The target is a DUF3168 domain-containing protein from Mycobacterium: MTAELLDQDATDAERLIIAWLGPLEYRLATERKSGDPLPMVIVNEITATEDSQQISAYPVVSLHILAATVAEVKTAASRVHRRMLLLARDPLQDIVLSDDSTMSIEWLETLERPHAEYYSDTVKQRIGRYEMGVPFTDTEGE

The starting binder is an antibody Fv: VH: QVQLLESGAELARPGASVKLSCKASGYIFTLFLMQWVRQRPGQGLEWIGAIEPGEGDARYSQKFKGKATLTADTSSSTASMQLSSLASEDSAVYYCARIGIKEHYWGQGTSVTVSS VL: DIQMTQSPSSLSASLGGKVTITCKANQDIYKYIAWYQHKPGKGPRLLIYYADRLKSGISSRFSGSGSGRDYSFSISNLEPEDAATYYCLQHLNDSLTFGGGTKLEIK

Backbone model:
């Protein structure tokens, strides 16, 4: 099992990032359910804009990295961020999604490096935010 | 192909130190923890510790704190373990490993023999 | 710390038979457990991952099951090559815990 890829209700941007992070073998999802084991990474598209010519979309994804201890969340955040930077360096590669389709992005930039944010007394969190340019694939001539 | 290539056998005297190495290839070294495990003759597998190579952060089993020191050199994709104050009970085969959920990779093991 | 109690410590069994080995954790490990075969002079060989998933290229005579704290591993239709020591490994967090091992002898 590509580790914990739970993306059935995900947006295309969320599915792409979940697939990209798959080799790290963390639990990946768009939400945390009660009792879900740690560590895990929650991937959420929090906004998207489009250029005025409708050539590209600019989704922003928020990565919520959760673990039981400070040391573990720092380790996971470092691995996740380093993996995201690899995508930024080589953005036009084809990424195979869970349904065997492929997708690519035009660019990726870090908006916020993973940083500590409170989640609960027992769960440690770091959040990173990334913006990407994604070419339109579903409509023409709007 | 992922490969973990460990250094050669070591023969040491009591009280000495040795440094074992594990060269990783076939994957991005800084994305995964490197684990260290030993097996003494006739004994089970024992976890020694792990290192996160990107930041150089190491964790140790309580038994091996002060005995083992883990480091990583990202330019050569090599994890290393120094064993100090060697005693006869440190004679063992030492493994490096990368352990995920599905992806498990082990080195061939390095024999360390401590004798007077 | 997560502790793993593996039983039994040794087994003798006949060719063609079946054996079952168990591991119990002192807390829920959410199926983050693997089963290894280890023979002298060789590195550990992964058989089962995520409690019940068969590693590619491993015989279906090997199987695993369990959840929560309680996990089992079985070998059916025993062959002479199955003589080895078997370990469970929990890897829920960034640290590892091996079970004590089970030495299997084939009579």
């Amino acid at each position: 099992m590509t580790a914990e890829l739970l993306d059935q209700d995900a947006t295309d941007a969320e599915r792409l990032i979940i697939a990209w992070l798959g080799p790290l073998e963390y639990r990946l999802a768009t939400e945390r359910k009660s009792g879900d084991p740690l560590p895990m990474v929650i991937v959420n598209e929090i906004t998207a804009t489009e250029d005025s010519q409708q050539i590209s979309a600019y989704p922003v994804v928020s990565l919520h990295i959760l673990a039981a201890t400070v040391a573990e969340v720092k380790t996971a955040a470092s691995r996740v961020h380093r993996r995201m930077l690899l995508l930024a360096r080589d953005p036009l590669q084809d990424i195979v999604l869970s349904d065997d389709s492929t997708m690519s992005i035009e660019w990726l930039e870090t908006l916020e490096r993973p940083h500590a944010e409170y989640y609960s007394d027992t769960v440690k969190q770091r959040i990173g935010r990334y913006e990407m340019g994604v070419p339109f694939t579903d409509t023409e001539g709007e | 192909q992922v490969q973990l290539l460990e250094s050669g056998a070591e023969l040491a005297r009591p009280g000495a130190s040795v440094k074992l190495s594990c060269k990783a290839s076939g994957y991005i070294f800084t994305l995964f923890l490197m684990q260290w495990v030993r097996q003494r003759p006739g004994q089970g597998l024992e976890w020694i510790g792990a290192i996160e190579p990107g930041e150089g952060d190491a964790r140790y089993s309580q038994k091996f704190k002060g005995k083992a020191t883990l480091t990583a050199d990202t330019s050569s994709s090599t994890a290393s373990m120094q064993l100090s104050s060697l005693a006869s009970e440190d004679s063992a085969v030492y493994y490096c490993a990368r352990i995920g959920i599905k992806e498990h990779y082990w080195g061939q093991g390095t024999s360390v023999t401590v004798s007077s | 710390d997560i502790q793993m109690t593996q039983s039994p410590s040794s087994l003798s069994a006949s060719l063609g038979g079946k054996v079952t080995i168990t591991c119990k954790a002192n807390q829920d490990i959410y199926k983050y457990i693997a089963w290894y075969q280890h023979k002298p002079g060789k590195g550990p060989r992964l058989l089962i991952y995520y409690a019940d998933r068969l590693k590619s290229g491993i015989s279906s005579r090997f199987s695993g099951s369990g959840s929560g704290r309680d996990y089992s591993f079985s070998i059916s239709n025993l062959e002479p090559e199955d003589a080895a020591t078997y370990y469970c490994l929990q890897h829920l967090n960034d640290s590892l815990t091996f079970g004590g091992g089970t030495k299997l002898e084939i009579k």

The site spans the target's helical residues Pro23, Leu24 and those from Ala71 to Leu86, along with loop residues such as Met1, Glu25 and Pro37. Binder residues are marked VH or VL and numbered sequentially along each chain; unmarked residues are the target's. All structures and binding outcomes here are computed predictions, not measurements. Each mutant is compared with the baseline, the best design so far.

## VH Leu31 to Tyr

Does VH Leu31 to Tyr make a tighter or a looser binder? Looser, by prediction. The leucine rests against Leu24, Arg82 and Arg83, and its backbone hydrogen-bonds to Arg79. The mutant sits differently, with the tyrosine against Glu112 and hydrogen-bonded to His115, which suggests that the ring does not fit the original niche.

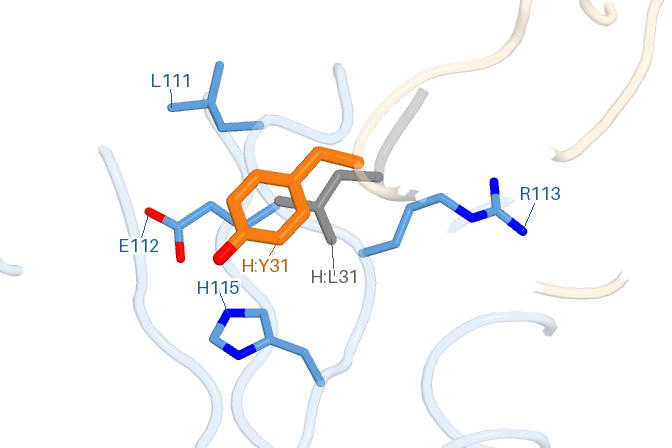
VH Leu31 to Tyr, with the old binder overlaid on the new pose, shows the old side chain in gray, the new in orange and target residues including Glu112 and His115 in blue. These views use one predicted model apiece and draw its polar contacts as dashes; some don't hold up in repeat predictions, and the text doesn't count them.

## VH Thr30 to Ile

Does VH Thr30 to Ile change the binder's hold? Yes, the predicted hold is far weaker. The threonine only grazes Arg82, yet the mutant has no reliable placement. A small polar side chain may suit this charged edge, but so faint a contact explains little.

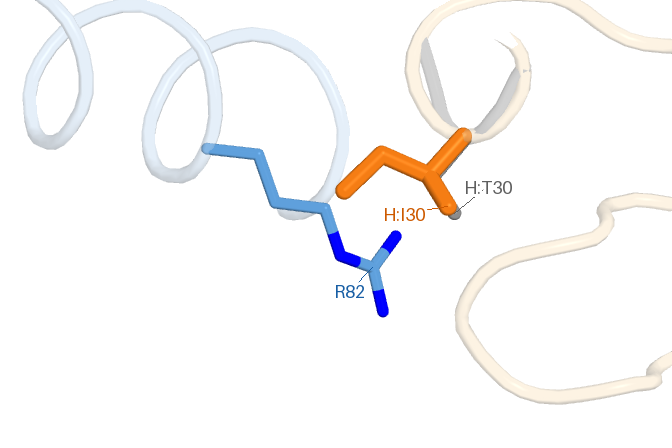
VH Thr30 to Ile is shown beside Arg82.

## VL Tyr30 to Asp

Is VL Tyr30 to Asp better, worse or equivalent? It is predicted to bind worse. Both side chains touch Pro37, but a short, charged aspartate probably covers proline less well than an aromatic ring does.

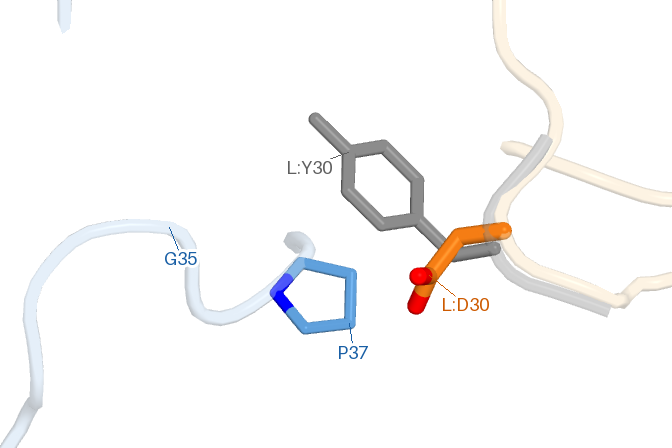
VL Tyr30 to Asp is shown with Gly35 and Pro37.

## VH Glu103 to Lys

Does VH Glu103 to Lys tighten or loosen binding? Modelled binding is much looser. The glutamate lies against Glu25 and hydrogen-bonds to it through the backbone, whereas the mutant finds no dependable pose. Lysine might seem the natural partner for Glu25, so simple charge pairing does not explain this result.

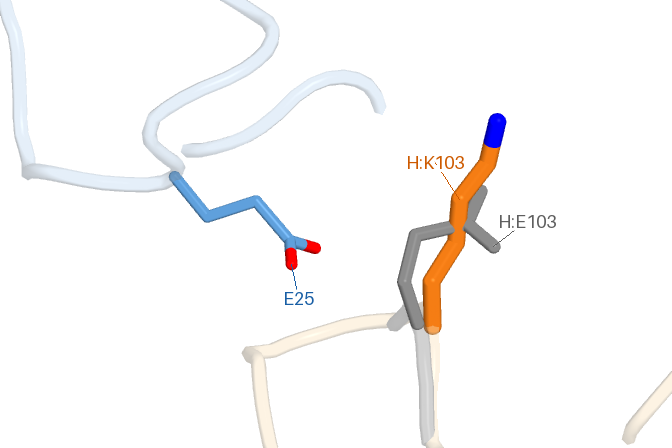
VH Glu103 to Lys is overlaid on the earlier pose near Glu25.

## VH Ile28 to Thr

With VH Ile28 to Thr, does the binder hold on differently? Yes, it is expected to lose much of its grip. The isoleucine leans on Leu86, and with threonine the pose becomes uncertain. A smaller, more polar side chain likely weakens this hydrophobic pairing.

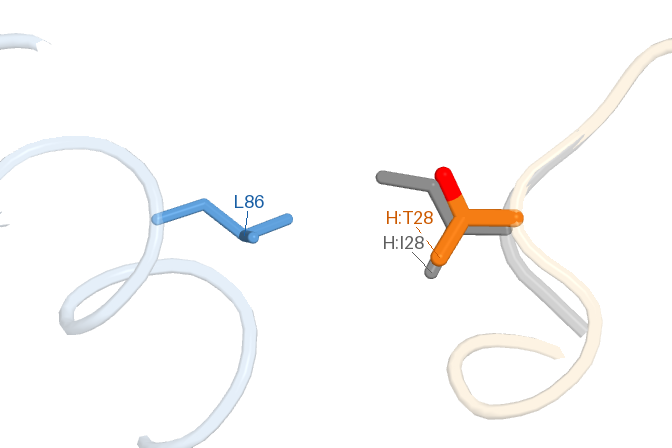
VH Ile28 to Thr is overlaid on the earlier pose near Leu86.

## VH 101, VH 103 and VL 30

How do VH Ile101 to Leu, VH Glu103 to Ser and VL Tyr30 to Phe fare together? They give a better predicted binder, which becomes the baseline.

VH Ile101 only brushes Glu4 and Glu25, while the leucine meets Met1 and makes a backbone hydrogen bond to Glu25. VH Ser103 keeps its position's backbone bond to Glu25 and adds a side-chain one, plausibly also easing repulsion between acids. VL Phe30 preserves the Pro37 contact, and VL Asp94 now touches Glu72. No single substitution can take the credit.

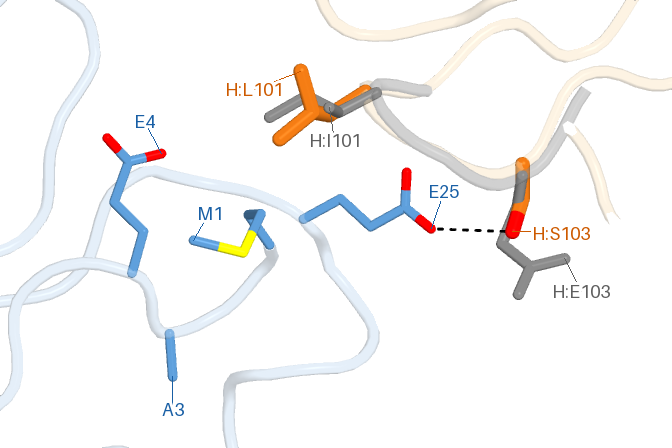
VH Ile101 to Leu and VH Glu103 to Ser are shown with Met1, Glu4 and Glu25.

## VH Leu31 to Phe

Is VH Leu31 to Phe tighter or looser than the baseline? Far looser, in the model. The leucine's fit among Leu24, Arg82 and Arg83 gives way to an unsettled pose. Both aromatic replacements do poorly, pointing to bulk or shape rather than tyrosine's hydroxyl.

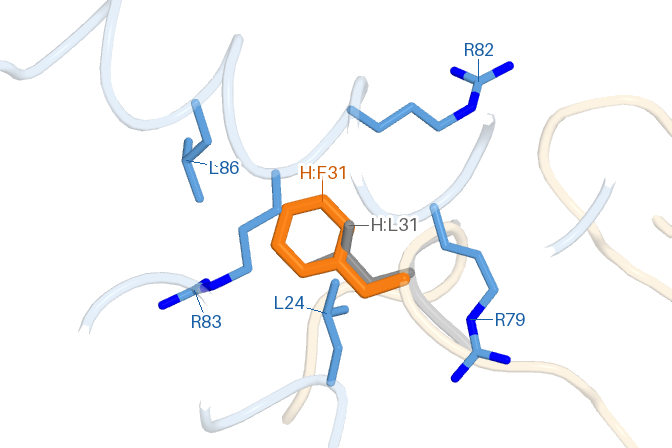
VH Leu31 to Phe is shown among Leu24, Arg79, Arg82 and Arg83.

## VH 31, VH 103 and VL 94

Do VH Leu31 to Tyr, VH Ser103 to Thr and VL Asp94 to Glu alter the hold? Yes, it is predicted to weaken greatly. The binder shifts, taking VH Tyr31 to Glu112, Arg113 and His115. VH Thr103 loses the Glu25 bonds and merely skims Glu109. VL Glu94 trades Glu72 for His81, Leu85 and a salt bridge with Arg113. The tyrosine alone produces a similar shift, so it is a likely contributor.

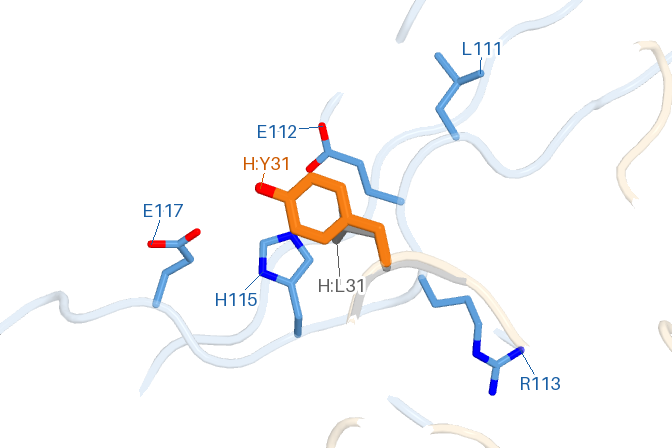
VH Leu31 to Tyr is shown near Glu112, Arg113 and His115, with the old binder overlaid on the new pose.

## VH 52, VL 30 and VL 92

Is combining VH Glu52 to His, VL Phe30 to Thr and VL Leu92 to Phe better, worse or equivalent? Computed binding is far worse. In the baseline, VH Glu52 touches Thr75 and forms a salt bridge with Arg82, VL Phe30 covers Pro37, and VL Leu92 skirts Pro37 through Pro39. The mutant cannot be placed reliably. Losing the acid or the ring over Pro37 could matter, but the effects cannot be separated.

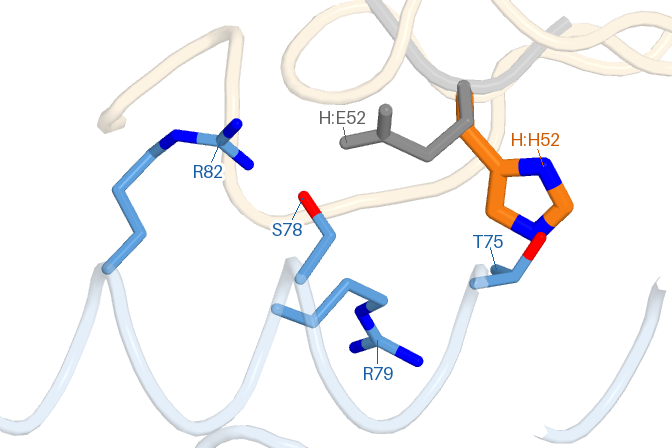
VH Glu52 to His is overlaid on the earlier pose near Thr75 and Arg82.

## VH Phe32 to Val

Does VH Phe32 to Val bind more tightly or more loosely? Much more loosely, by prediction. The phenylalanine only lightly touches Pro23, Leu24 and Arg79, yet valine leaves the pose in doubt. Perhaps the ring supports its own loop.

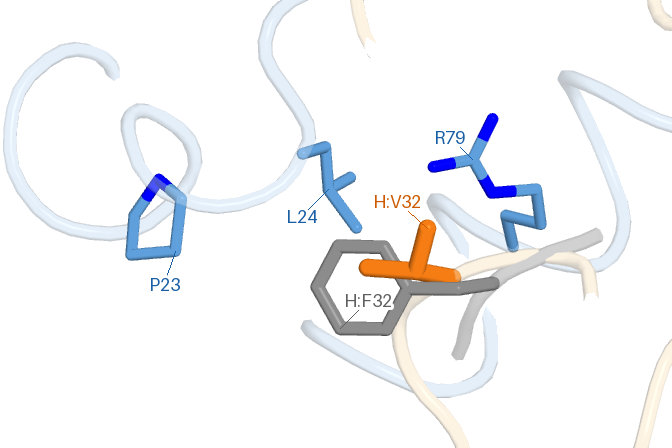
VH Phe32 to Val is shown with Pro23, Leu24 and Arg79.

## VH Leu101 to Ile

Does VH Leu101 to Ile, a return to the starting residue, change the grip? Yes, the modelled grip improves, and this mutant becomes the baseline. Isoleucine retains the Met1 contact and the backbone bond to Glu25, and also nestles against Glu25. Its branching may fit better here, and the leucine now looks unnecessary for the earlier gain.

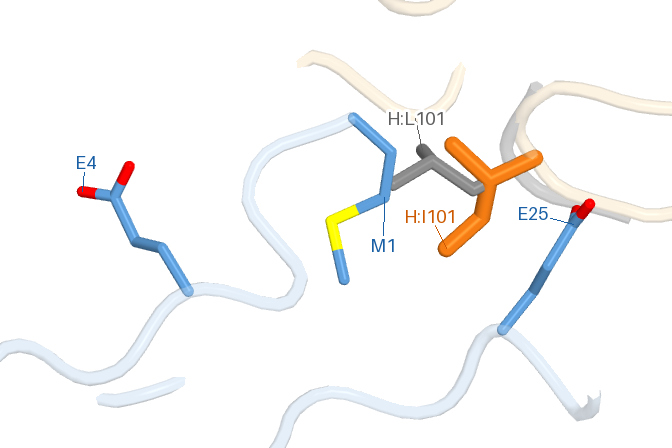
VH Leu101 to Ile is shown with Met1, Glu4 and Glu25.

## VL His91 to Thr

Is VL His91 to Thr better, worse or equivalent? It is a better predicted binder and is carried forward. Neither residue touches the target consistently, and VH Glu52 loses its Thr75 contact. The contacts do not explain the gain, which may be indirect.

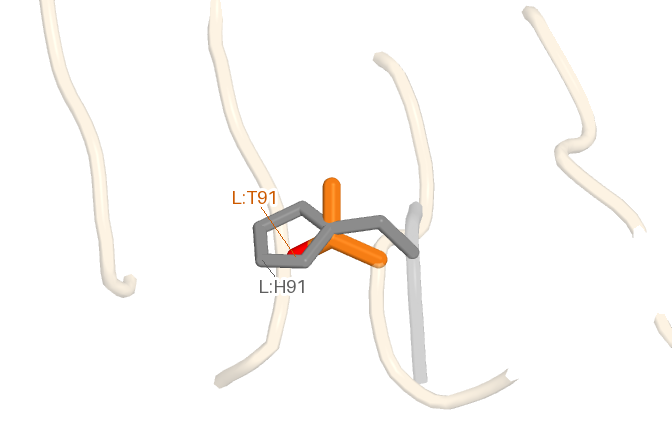
VL His91 to Thr is shown with no target residue close enough to draw.

## VL Asp94 to Gly

Is binding tighter or looser with VL Asp94 to Gly? It is expected to be far looser. The aspartate sits near the like-charged Glu72, yet removing it leaves no convincing pose. Glycine may make the loop too flexible, outweighing any relief from repulsion.

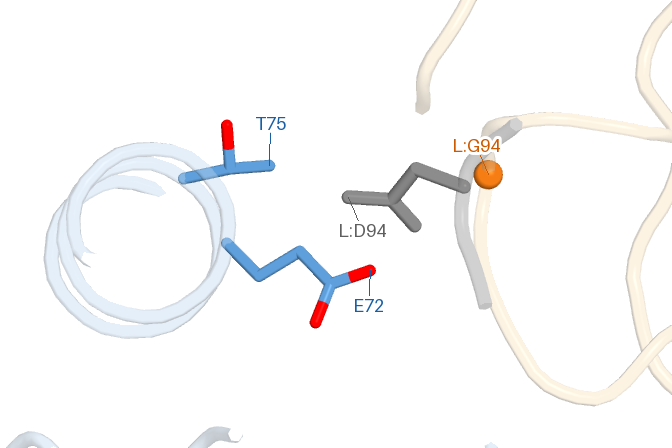
VL Asp94 to Gly is overlaid on the earlier pose near Glu72 and Thr75.

## VL Arg53 to Pro

Does VL Arg53 to Pro affect the hold? Not really; predicted binding is about the same, and the baseline stays. A glancing contact with Met1 disappears, while VH Ile101 gains packing against Glu25. The arginine appears dispensable.

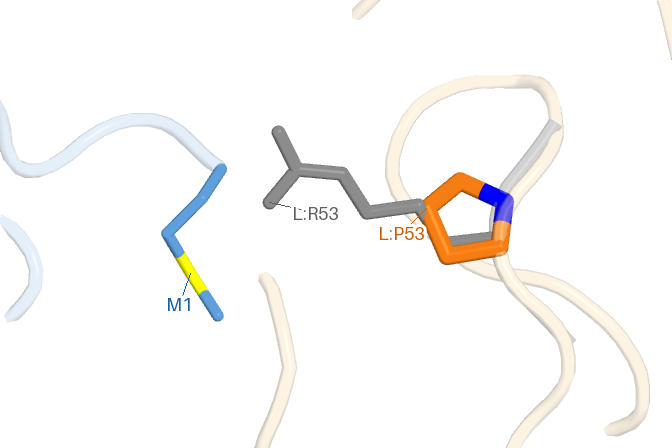
VL Arg53 to Pro is shown near Met1.

## VL Leu92 to Gln

Is VL Leu92 to Gln better, worse or equivalent? Roughly equivalent in the model, so it is not kept. Light contact with Pro37, Leu38 and Pro39 becomes a hydrogen bond to the Leu38 backbone, and VL Asp94 gains a backbone bond to Glu72. These bonds may only repay the cost of displacing water.

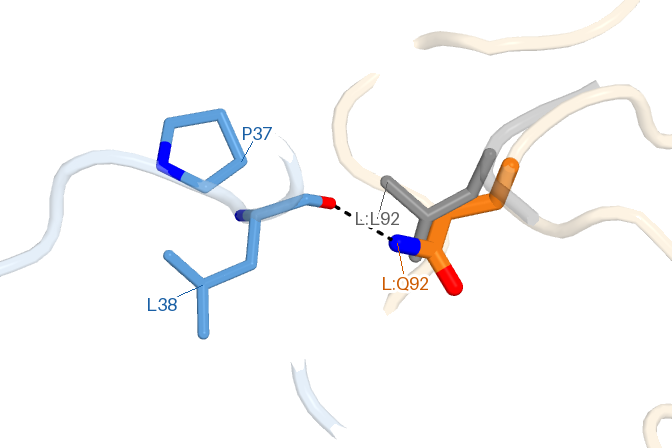
VL Leu92 to Gln is shown with Pro37 and Leu38.

## The resulting design

The best design carries VH Glu103 to Ser, VL Tyr30 to Phe and VL His91 to Thr. Its interface is confidently modelled, and it is predicted to bind far better than the start.

Its sequence is: VH: QVQLLESGAELARPGASVKLSCKASGYIFTLFLMQWVRQRPGQGLEWIGAIEPGEGDARYSQKFKGKATLTADTSSSTASMQLSSLASEDSAVYYCARIGIKSHYWGQGTSVTVSS VL: DIQMTQSPSSLSASLGGKVTITCKANQDIFKYIAWYQHKPGKGPRLLIYYADRLKSGISSRFSGSGSGRDYSFSISNLEPEDAATYYCLQTLNDSLTFGGGTKLEIK

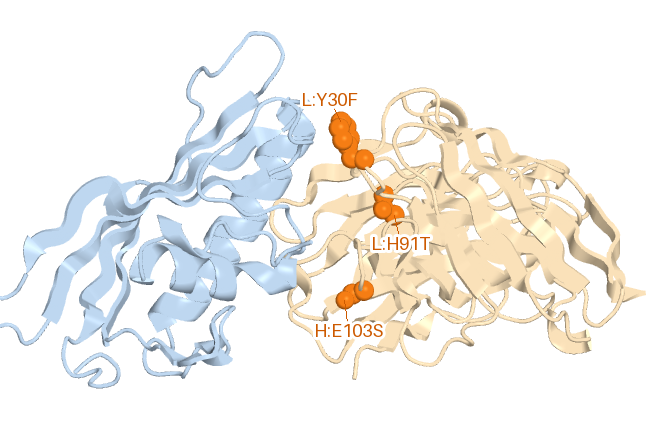
The final complex shows the target in pale blue, the binder in pale orange and side chains that differ from the start as orange spheres.

What does this target want from a binder? Along the helices, the predictions favor aliphatic side chains at VH Ile28, against Leu86, and VH Leu31, against Arg82 and Arg83. The acids VH Glu52 and VH Glu55 pair with Arg82, while VH Leu33 and VH Arg59 meet Thr75. Glu25 takes hydrogen bonds from the backbone of VH 101 to 103, with isoleucine favored at VH 101 and a small hydrogen-bonding serine at VH 103. The aromatic rings of VL Phe30, VL Tyr32 and VL Tyr50 cover Pro37 and Met1, and threonine is favored over histidine at VL 91.

The predictions argue against aromatics at VH 31, threonine at VH 28, lysine at VH 103 and aspartate at VL 30. They also favor keeping VH Thr30, VH Phe32 and VL Asp94, where the substitutions tried are very costly despite modest contact with the target.